# Substitutions in a minibinder against phosphonopyruvate decarboxylase

A glycine lay in one helix of the binding site, a residue without a side chain among leucines, alanines and other aliphatic neighbours. It belonged to the target, phosphonopyruvate decarboxylase from Actinomycetota, which was paired with a helical minibinder of 69 residues.

Target sequence: MMDRLTALAVVDDVVGTDPLVVTCGATARELAHHHGRDSHLYLLDSMGLSAAVGLGIALAGDHRVWAIEGDGSLLMGLNALPTLGANAPATYTLIVLDNHQHASADKMPTQAEHVRLADLTAAAGLKTAVATAPDELREALLNARSADGPNAVVARIAGGNAANTPWLLDDPAAIATRFRQSLRIE

Starting binder: SKRKLLKEIKSPKFKKYKEETDSNLYDIALNLVETNPISEKDAEKLVKVLENASAEEALVTVTYFIKMQ

The predicted pose of the binder on its target:
Amino acid sequence: MMDRLTALAVVDDVVGTDPLVVTCGATARELAHHHGRDSHLYLLDSMGLSAAVGLGIALAGDHRVWAIEGDGSLLMGLNALPTLGANAPATYTLIVLDNHQHASADKMPTQAEHVRLADLTAAAGLKTAVATAPDELREALLNARSADGPNAVVARIAGGNAANTPWLLDDPAAIATRFRQSLRIE
Amino acid sequence: SKRKLLKEIKSPKFKKYKEETDSNLYDIALNLVETNPISEKDAEKLVKVLENASAEEALVTVTYFIKMQ
Repeated sequence: MMDRLTALAVVDDVVGTDPLVVTCGATARELAHHHGRDSHLYLLDSMGLSAAVGLGIALAGDHRVWAIEGDGSLLMGLNALPTLGANAPATYTLIVLDNHQHASADKMPTQAEHVRLADLTAAAGLKTAVATAPDELREALLNARSADGPNAVVARIAGGNAANTPWLLDDPAAIATRFRQSLRIE
Repeated sequence: SKRKLLKEIKSPKFKKYKEETDSNLYDIALNLVETNPISEKDAEKLVKVLENASAEEALVTVTYFIKMQ
């Protein structure tokens, strides 16, 4: 099972300089440390809001927009899913990094666990793909990039955080300014 | 239209959110709507968001829509 750093490397490679809204915590710290870009909007103080922030950005312009939620952060902002299904433009992709433990209440194999999150995104009206390996994730992200969305890509990852990842101490205002400037370079 | 957008953001759903939370999000979103030019097309998109989302998510979406104009 791929770890989060491996998944984030694949995400960075496919997303490139497209706007990417990133949930707070270890995901933002690891992505910023290993693959930092001005086109990343790191949400340092808001859990579960990256999907809604991404929606606002996608509706405001013509950019292909990506948002990353973890399974925990998605559950904190679950109300965003119906909003995405009703409003998200074709250029919107939600990426869910799912490290939910296999010890789920139904005692089914891991496949049943990640299918539940994919079931939620599909029920909300997002064109949903599931990936458990780096090559599958790359294919799913490339398909989402070329498809008329809105899309969801649920990536199954191993638990745990990368060792020795520094705190993300950047000023939130500076992060937002660099992000906004990156949207209008063309 | 911007009038419909203002009517919707001032509806009971969002006023209740403001009363029930310590967040400045409502005031920030309302001020952004009031003080920025918003095309008819954009106002229609934002009204749909306000109608179809929870108060917090809708206010976040509207805020970032306007900030990224």

All structures were predicted, and the binding outcomes were computed from their interfaces rather than measured.

At the start, binder helix 5 supplied most of the interface, placing F65 against that glycine, target G56. Helix 4 and the following loop reached target L59, N79, T83 and N87. Each candidate was compared with the parent sequence, the best design up to that point. Residues belong to the binder unless assigned to the target.

## K45->F

K45->F, in helix 4, ranked far lower than the parent sequence. Lysine had formed a hydrogen bond to the backbone of target L59, which a phenylalanine side chain cannot do. That loss may explain why the candidate could not be placed reliably on the target.

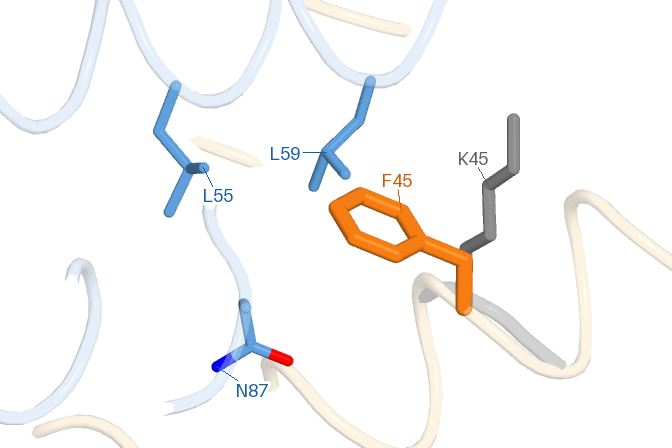
K45->F overlaid on the parent pose near target L55, L59 and N87, with the old side chain gray, the new one orange and target residues blue. Throughout, dashed lines are the polar contacts of just the one model drawn; some don't hold up in repeat predictions, and the text doesn't count them.

## E57->N

Predicted binding was stronger with E57->N, in helix 5. Asparagine kept the glutamate's contacts with target A52 and A80 and added a hydrogen bond to target N79, as did binder S54. A shorter polar side chain probably fitted more easily beside these small alanines. This candidate became the parent sequence.

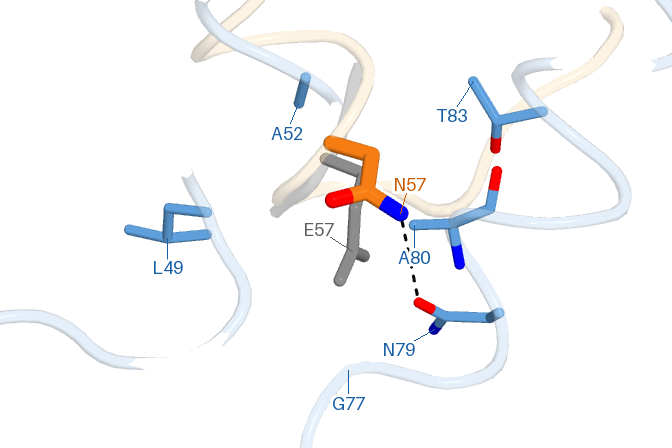
E57->N among target A52, N79, A80 and T83.

## N57->D

N57->D left the ranking about level. Aspartate stayed against target A52 and exchanged the hydrogen bond to target N79 for one to the backbone of target A80. Its tolerance here suggested that length, more than charge, had been glutamate's drawback. Asparagine was retained.

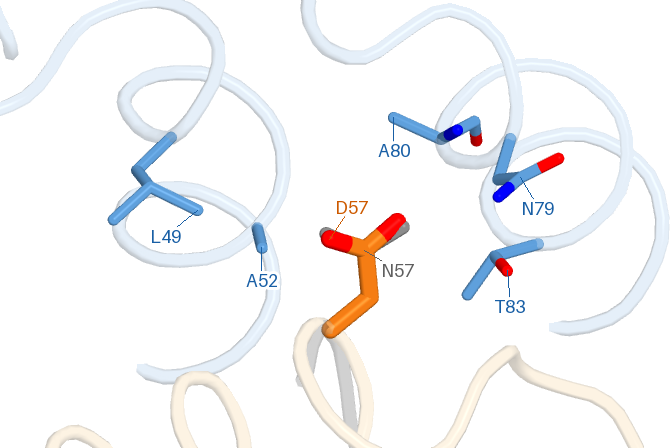
N57->D beside target A52, N79 and A80.

## F65->Y

The helix 5 substitution F65->Y ranked lower. Both rings lay against target G56, L59 and A60, although binder T61 lost contact with the glycine. The added hydroxyl may have been poorly accommodated on this nonpolar patch, where it gained no hydrogen bond.

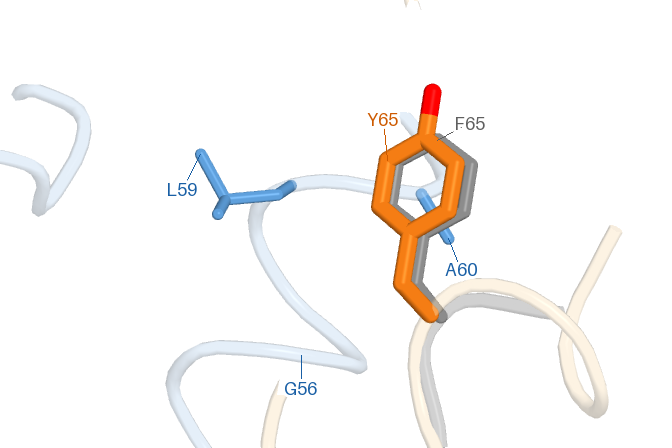
F65->Y against target G56, L59 and A60.

## F65->H

With F65->H, predicted binding was much weaker. No dependable binding arrangement emerged to replace the one in which phenylalanine covered target G56, L59 and A60. Histidine is smaller and more polar, so this result, like that for tyrosine, pointed to a preference for a hydrophobic ring.

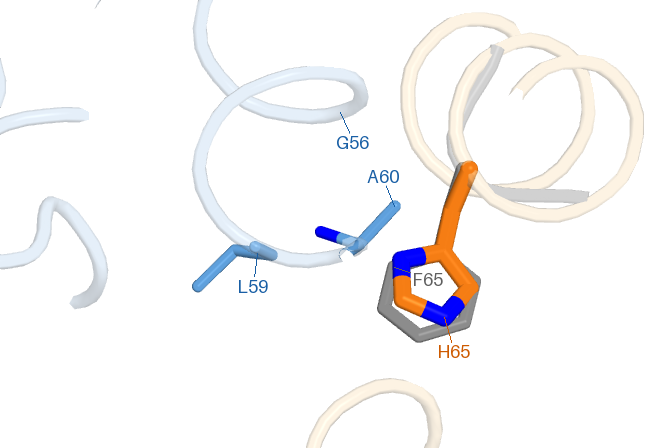
F65->H superimposed on the parent pose at target G56, L59 and A60.

## V60->Y

V60->Y, also in helix 5, ranked far lower. Valine had nestled among target L49, A52 and V53, whereas the tyrosine candidate's position was uncertain. A space suited to a compact branched group probably could not hold a phenol ring.

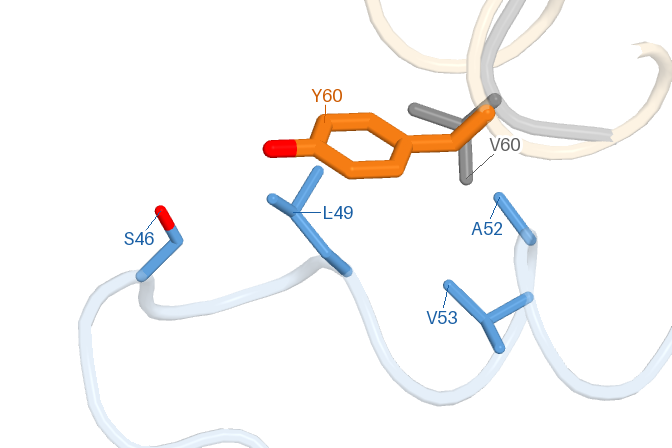
V60->Y near target S46, L49, A52 and V53.

## K45->M/E56->Y/N57->F

Predicted binding weakened sharply for K45->M/E56->Y/N57->F. In the parent sequence, K45 and N57 had hydrogen-bonded to target L59 and N79, respectively, while E56 rested on target L49. The candidate had no trustworthy placement. Lost polar bonds and added bulk were both plausible causes, but no single substitution could be blamed.

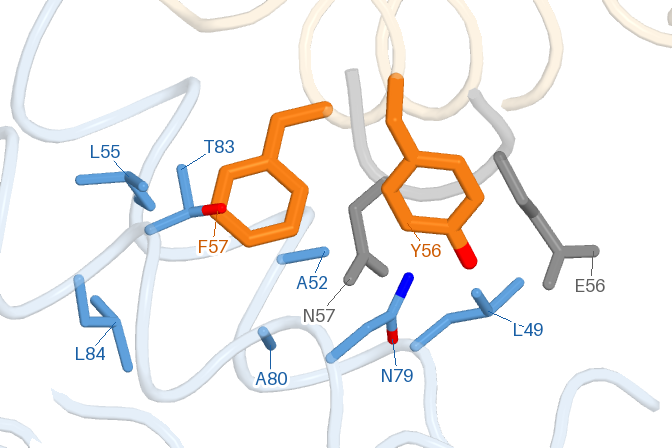
E56->Y/N57->F with target L49, A52, N79, A80 and T83.

## K45->V

The K45->V candidate ranked far lower. Its docking was unresolved, and valine had no means of replacing lysine's bond to the backbone of target L59. Since a small hydrophobic residue fared as poorly as a large one, lysine's reach and amino group seemed to matter.

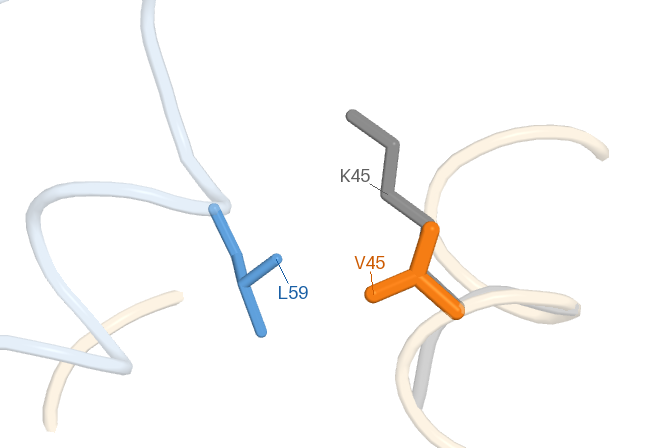
K45->V laid over the parent pose beside target L59.

## V60->R

V60->R made predicted binding much weaker. The model gave no reliable complex from which to read new contacts. Arginine presumably brought both excess length and an unpaired charge to the nonpolar cluster of target L49, A52 and V53 that had held valine.

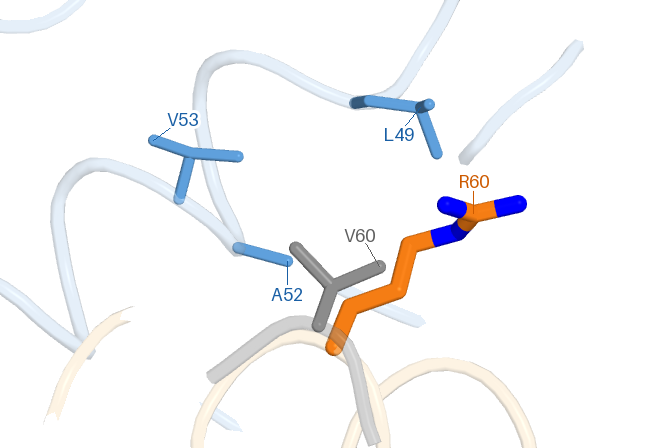
V60->R near target L49, A52 and V53.

## T61->F

A far lower ranking followed T61->F in helix 5. Threonine had hydrogen-bonded to the backbone of target A52 while touching target L55 and G56. Phenylalanine lacks the hydroxyl and was probably too large for so close an approach, consistent with the candidate's poorly defined placement.

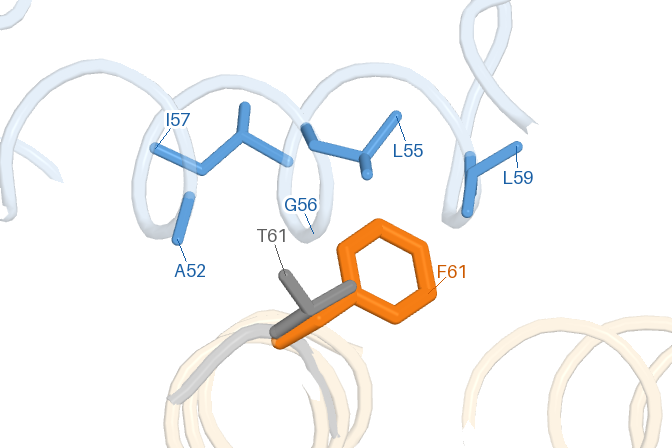
T61->F overlaid on the parent pose near target A52, L55 and G56.

## L25->K

L25->K, in helix 3, ranked far higher and was carried forward. Leucine had made no persistent target contact, and lysine only grazed target L49, while binder T61 lost its contact with target G56. These small changes did not explain so large a gain.

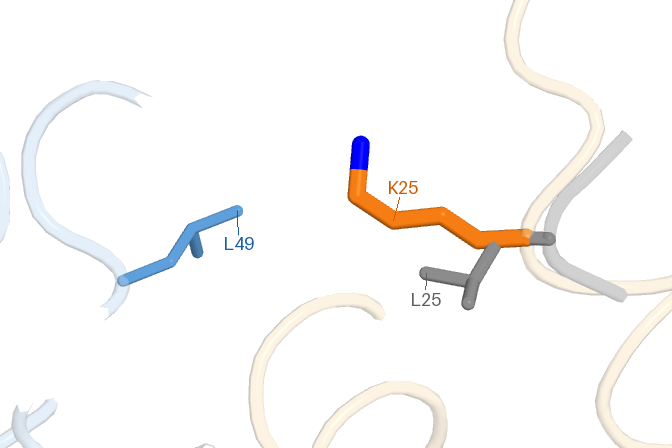
L25->K beside target L49.

## S54->D

Predicted binding grew stronger with S54->D, in the loop before helix 5. Aspartate remained against target N79, but the hydrogen bonds to that residue from binder positions 54 and 57 both disappeared. The contacts therefore did not account for the gain, though a negative charge may have stabilized the start of the helix. The candidate became the parent sequence.

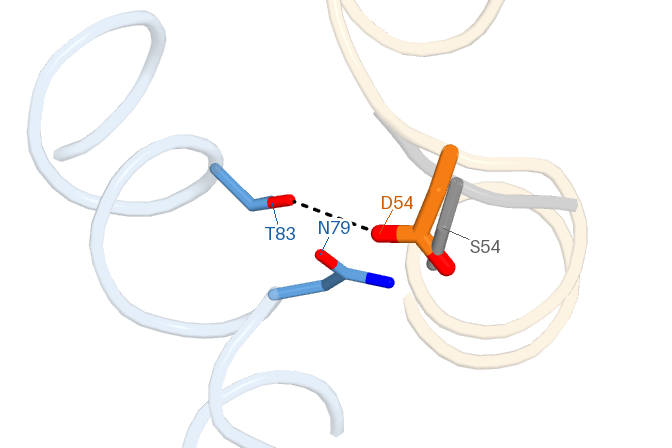
S54->D next to target N79 and T83.

## K48->F/D54->L/T61->Y

Together, K48->F/D54->L/T61->Y ranked far lower. K48 in helix 4 had lightly brushed target A86 and N87, D54 had met target N79, and T61 had bonded to the backbone of target A52. No credible arrangement was found afterwards. The ring at position 61 recalled T61->F, although its effect was not isolated.

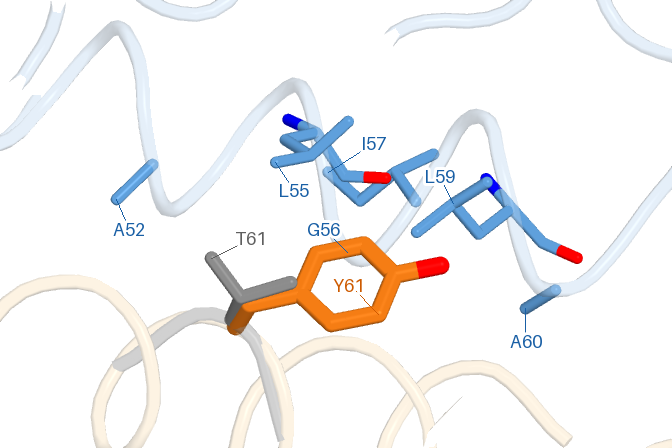
T61->Y superimposed on the parent pose near target A52, L55, G56 and L59.

## N57->D

Applied to a parent sequence now carrying K25 and D54, N57->D gave much weaker predicted binding. Asparagine had touched target A52, A80 and T83, but aspartate kept only the first. The same substitution had earlier been neutral. Repulsion from the newly acidic position 54 nearby was a plausible reason for the difference, and a reminder that tolerance depends on the surrounding sequence.

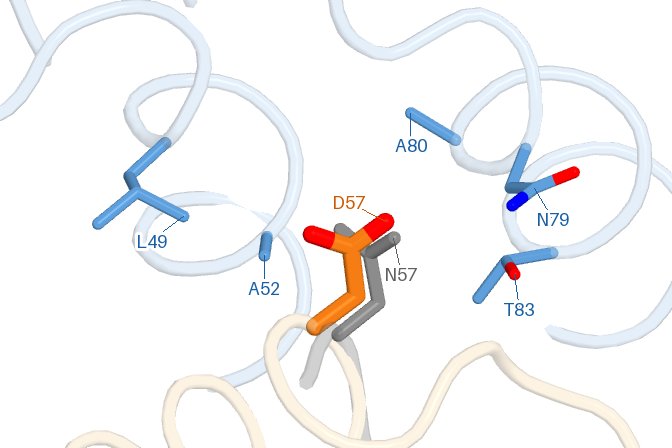
N57->D among target A52, N79, A80 and T83.

## F65->Y

On the updated parent sequence, F65->Y again ranked lower. The ring still covered target G56, L59 and A60, but this time binder M68 lost contact with target L183. Two similar outcomes in different backgrounds supported the inference that the hydroxyl was unwelcome.

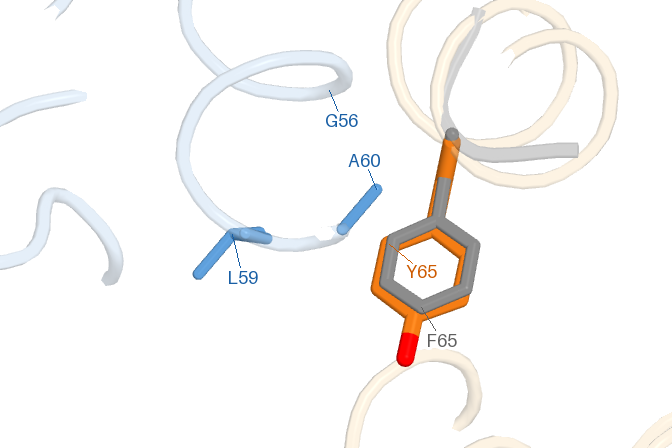
F65->Y with target G56, L59 and A60.

## D54->Q/V60->A/Y64->R

Predicted binding was far weaker for D54->Q/V60->A/Y64->R. D54 had adjoined target N79, V60 had sat among target L49, A52 and V53, and Y64 in helix 5 had leaned on target V53. The new complex was too uncertain to interpret. Reduced hydrophobic packing was a reasonable explanation, but the substitutions' effects could not be separated.

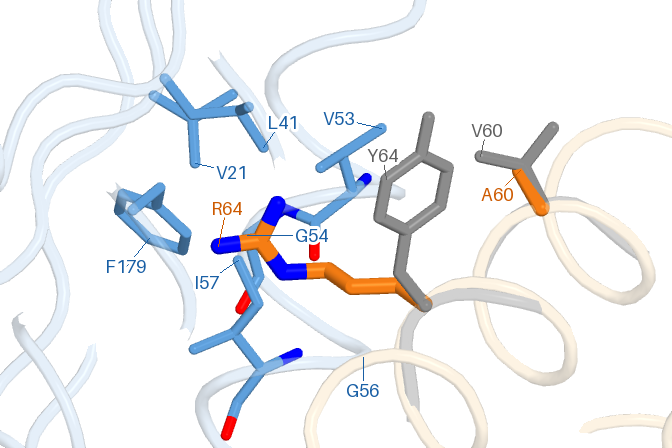
V60->A/Y64->R laid over the parent pose near target L41, V53, I57 and F179.

## A43->E/N52->T/M68->Y

The candidate A43->E/N52->T/M68->Y ranked higher, and all three substitutions were kept. In helix 4, position 43 had no lasting target contact before or after, while T52 hydrogen-bonded to target N87, as the backbone of N52 had done. Near the end of helix 5, tyrosine took over methionine's contacts with target I57, F179, R180 and L183. Its broad ring may have suited that largely hydrophobic surface, but the gain belonged to the combination.

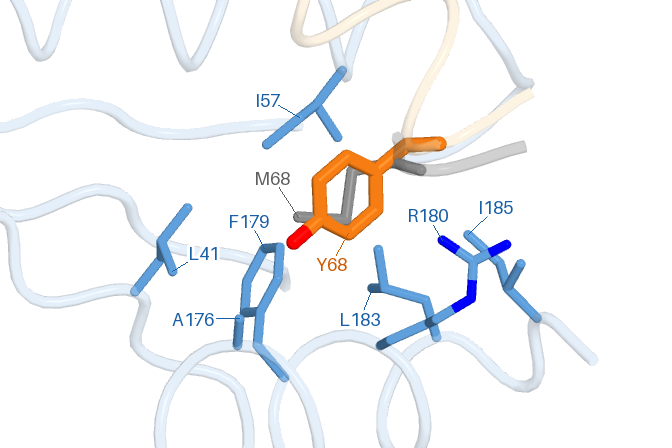
M68->Y among target I57, F179, R180 and L183.

## K48->R

K48->R left predicted binding essentially unchanged. Arginine preserved the hydrogen bond that lysine by then made to the backbone of target A86, suggesting that either long, positively charged donor could serve. The parent sequence kept its lysine.

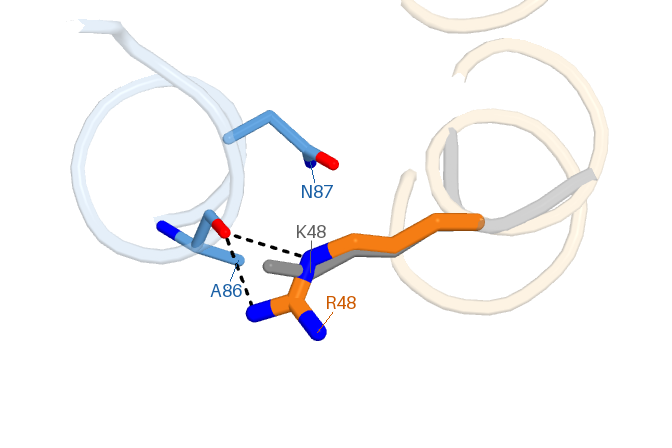
K48->R beside target A86 and N87.

## The resulting design and the target's preferences

The best design carried L25->K/A43->E/N52->T/S54->D/E57->N/M68->Y. It ranked far higher than the start, and its interface was predicted with confidence.

Final binder: SKRKLLKEIKSPKFKKYKEETDSNKYDIALNLVETNPISEKDEEKLVKVLETADAENALVTVTYFIKYQ

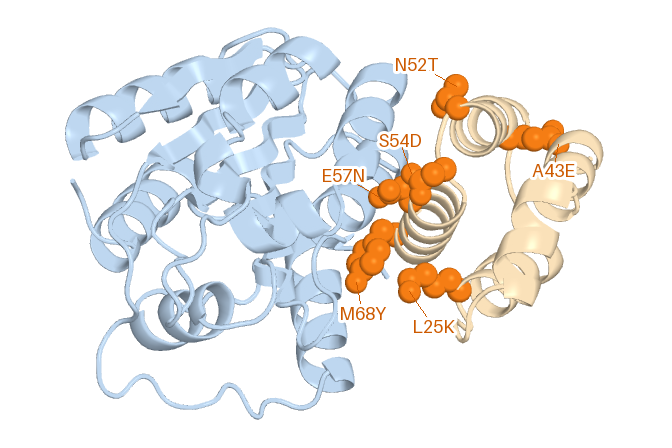
The final complex, with the target pale blue, the binder pale orange and side chains that differ from the start as orange spheres.

The predictions favored a helix 5 with compact side chains where it approached the target closely: valine at 60 against target L49, A52 and V53, threonine at 61 bonding to the backbone of target A52, and a short, neutral asparagine at 57. Larger groups lay farther along, with F65 over target G56, Y64 on target V53, and Y68 against target I57, F179, R180 and L183.

Around this core, the favored design offered hydrogen bonds from helix 4: lysine at 45 to the backbone of target L59, lysine or arginine at 48 to that of target A86, and threonine at 52 to target N87. Lysine at 25 and aspartate at 54 were also preferred, for reasons the contacts left open.

The predictions disfavored hydrophobic replacements at 45, aromatic bulk at 60 or 61, arginine at 60, polar rings at 65, and aspartate at 57 once K25 and D54 were present.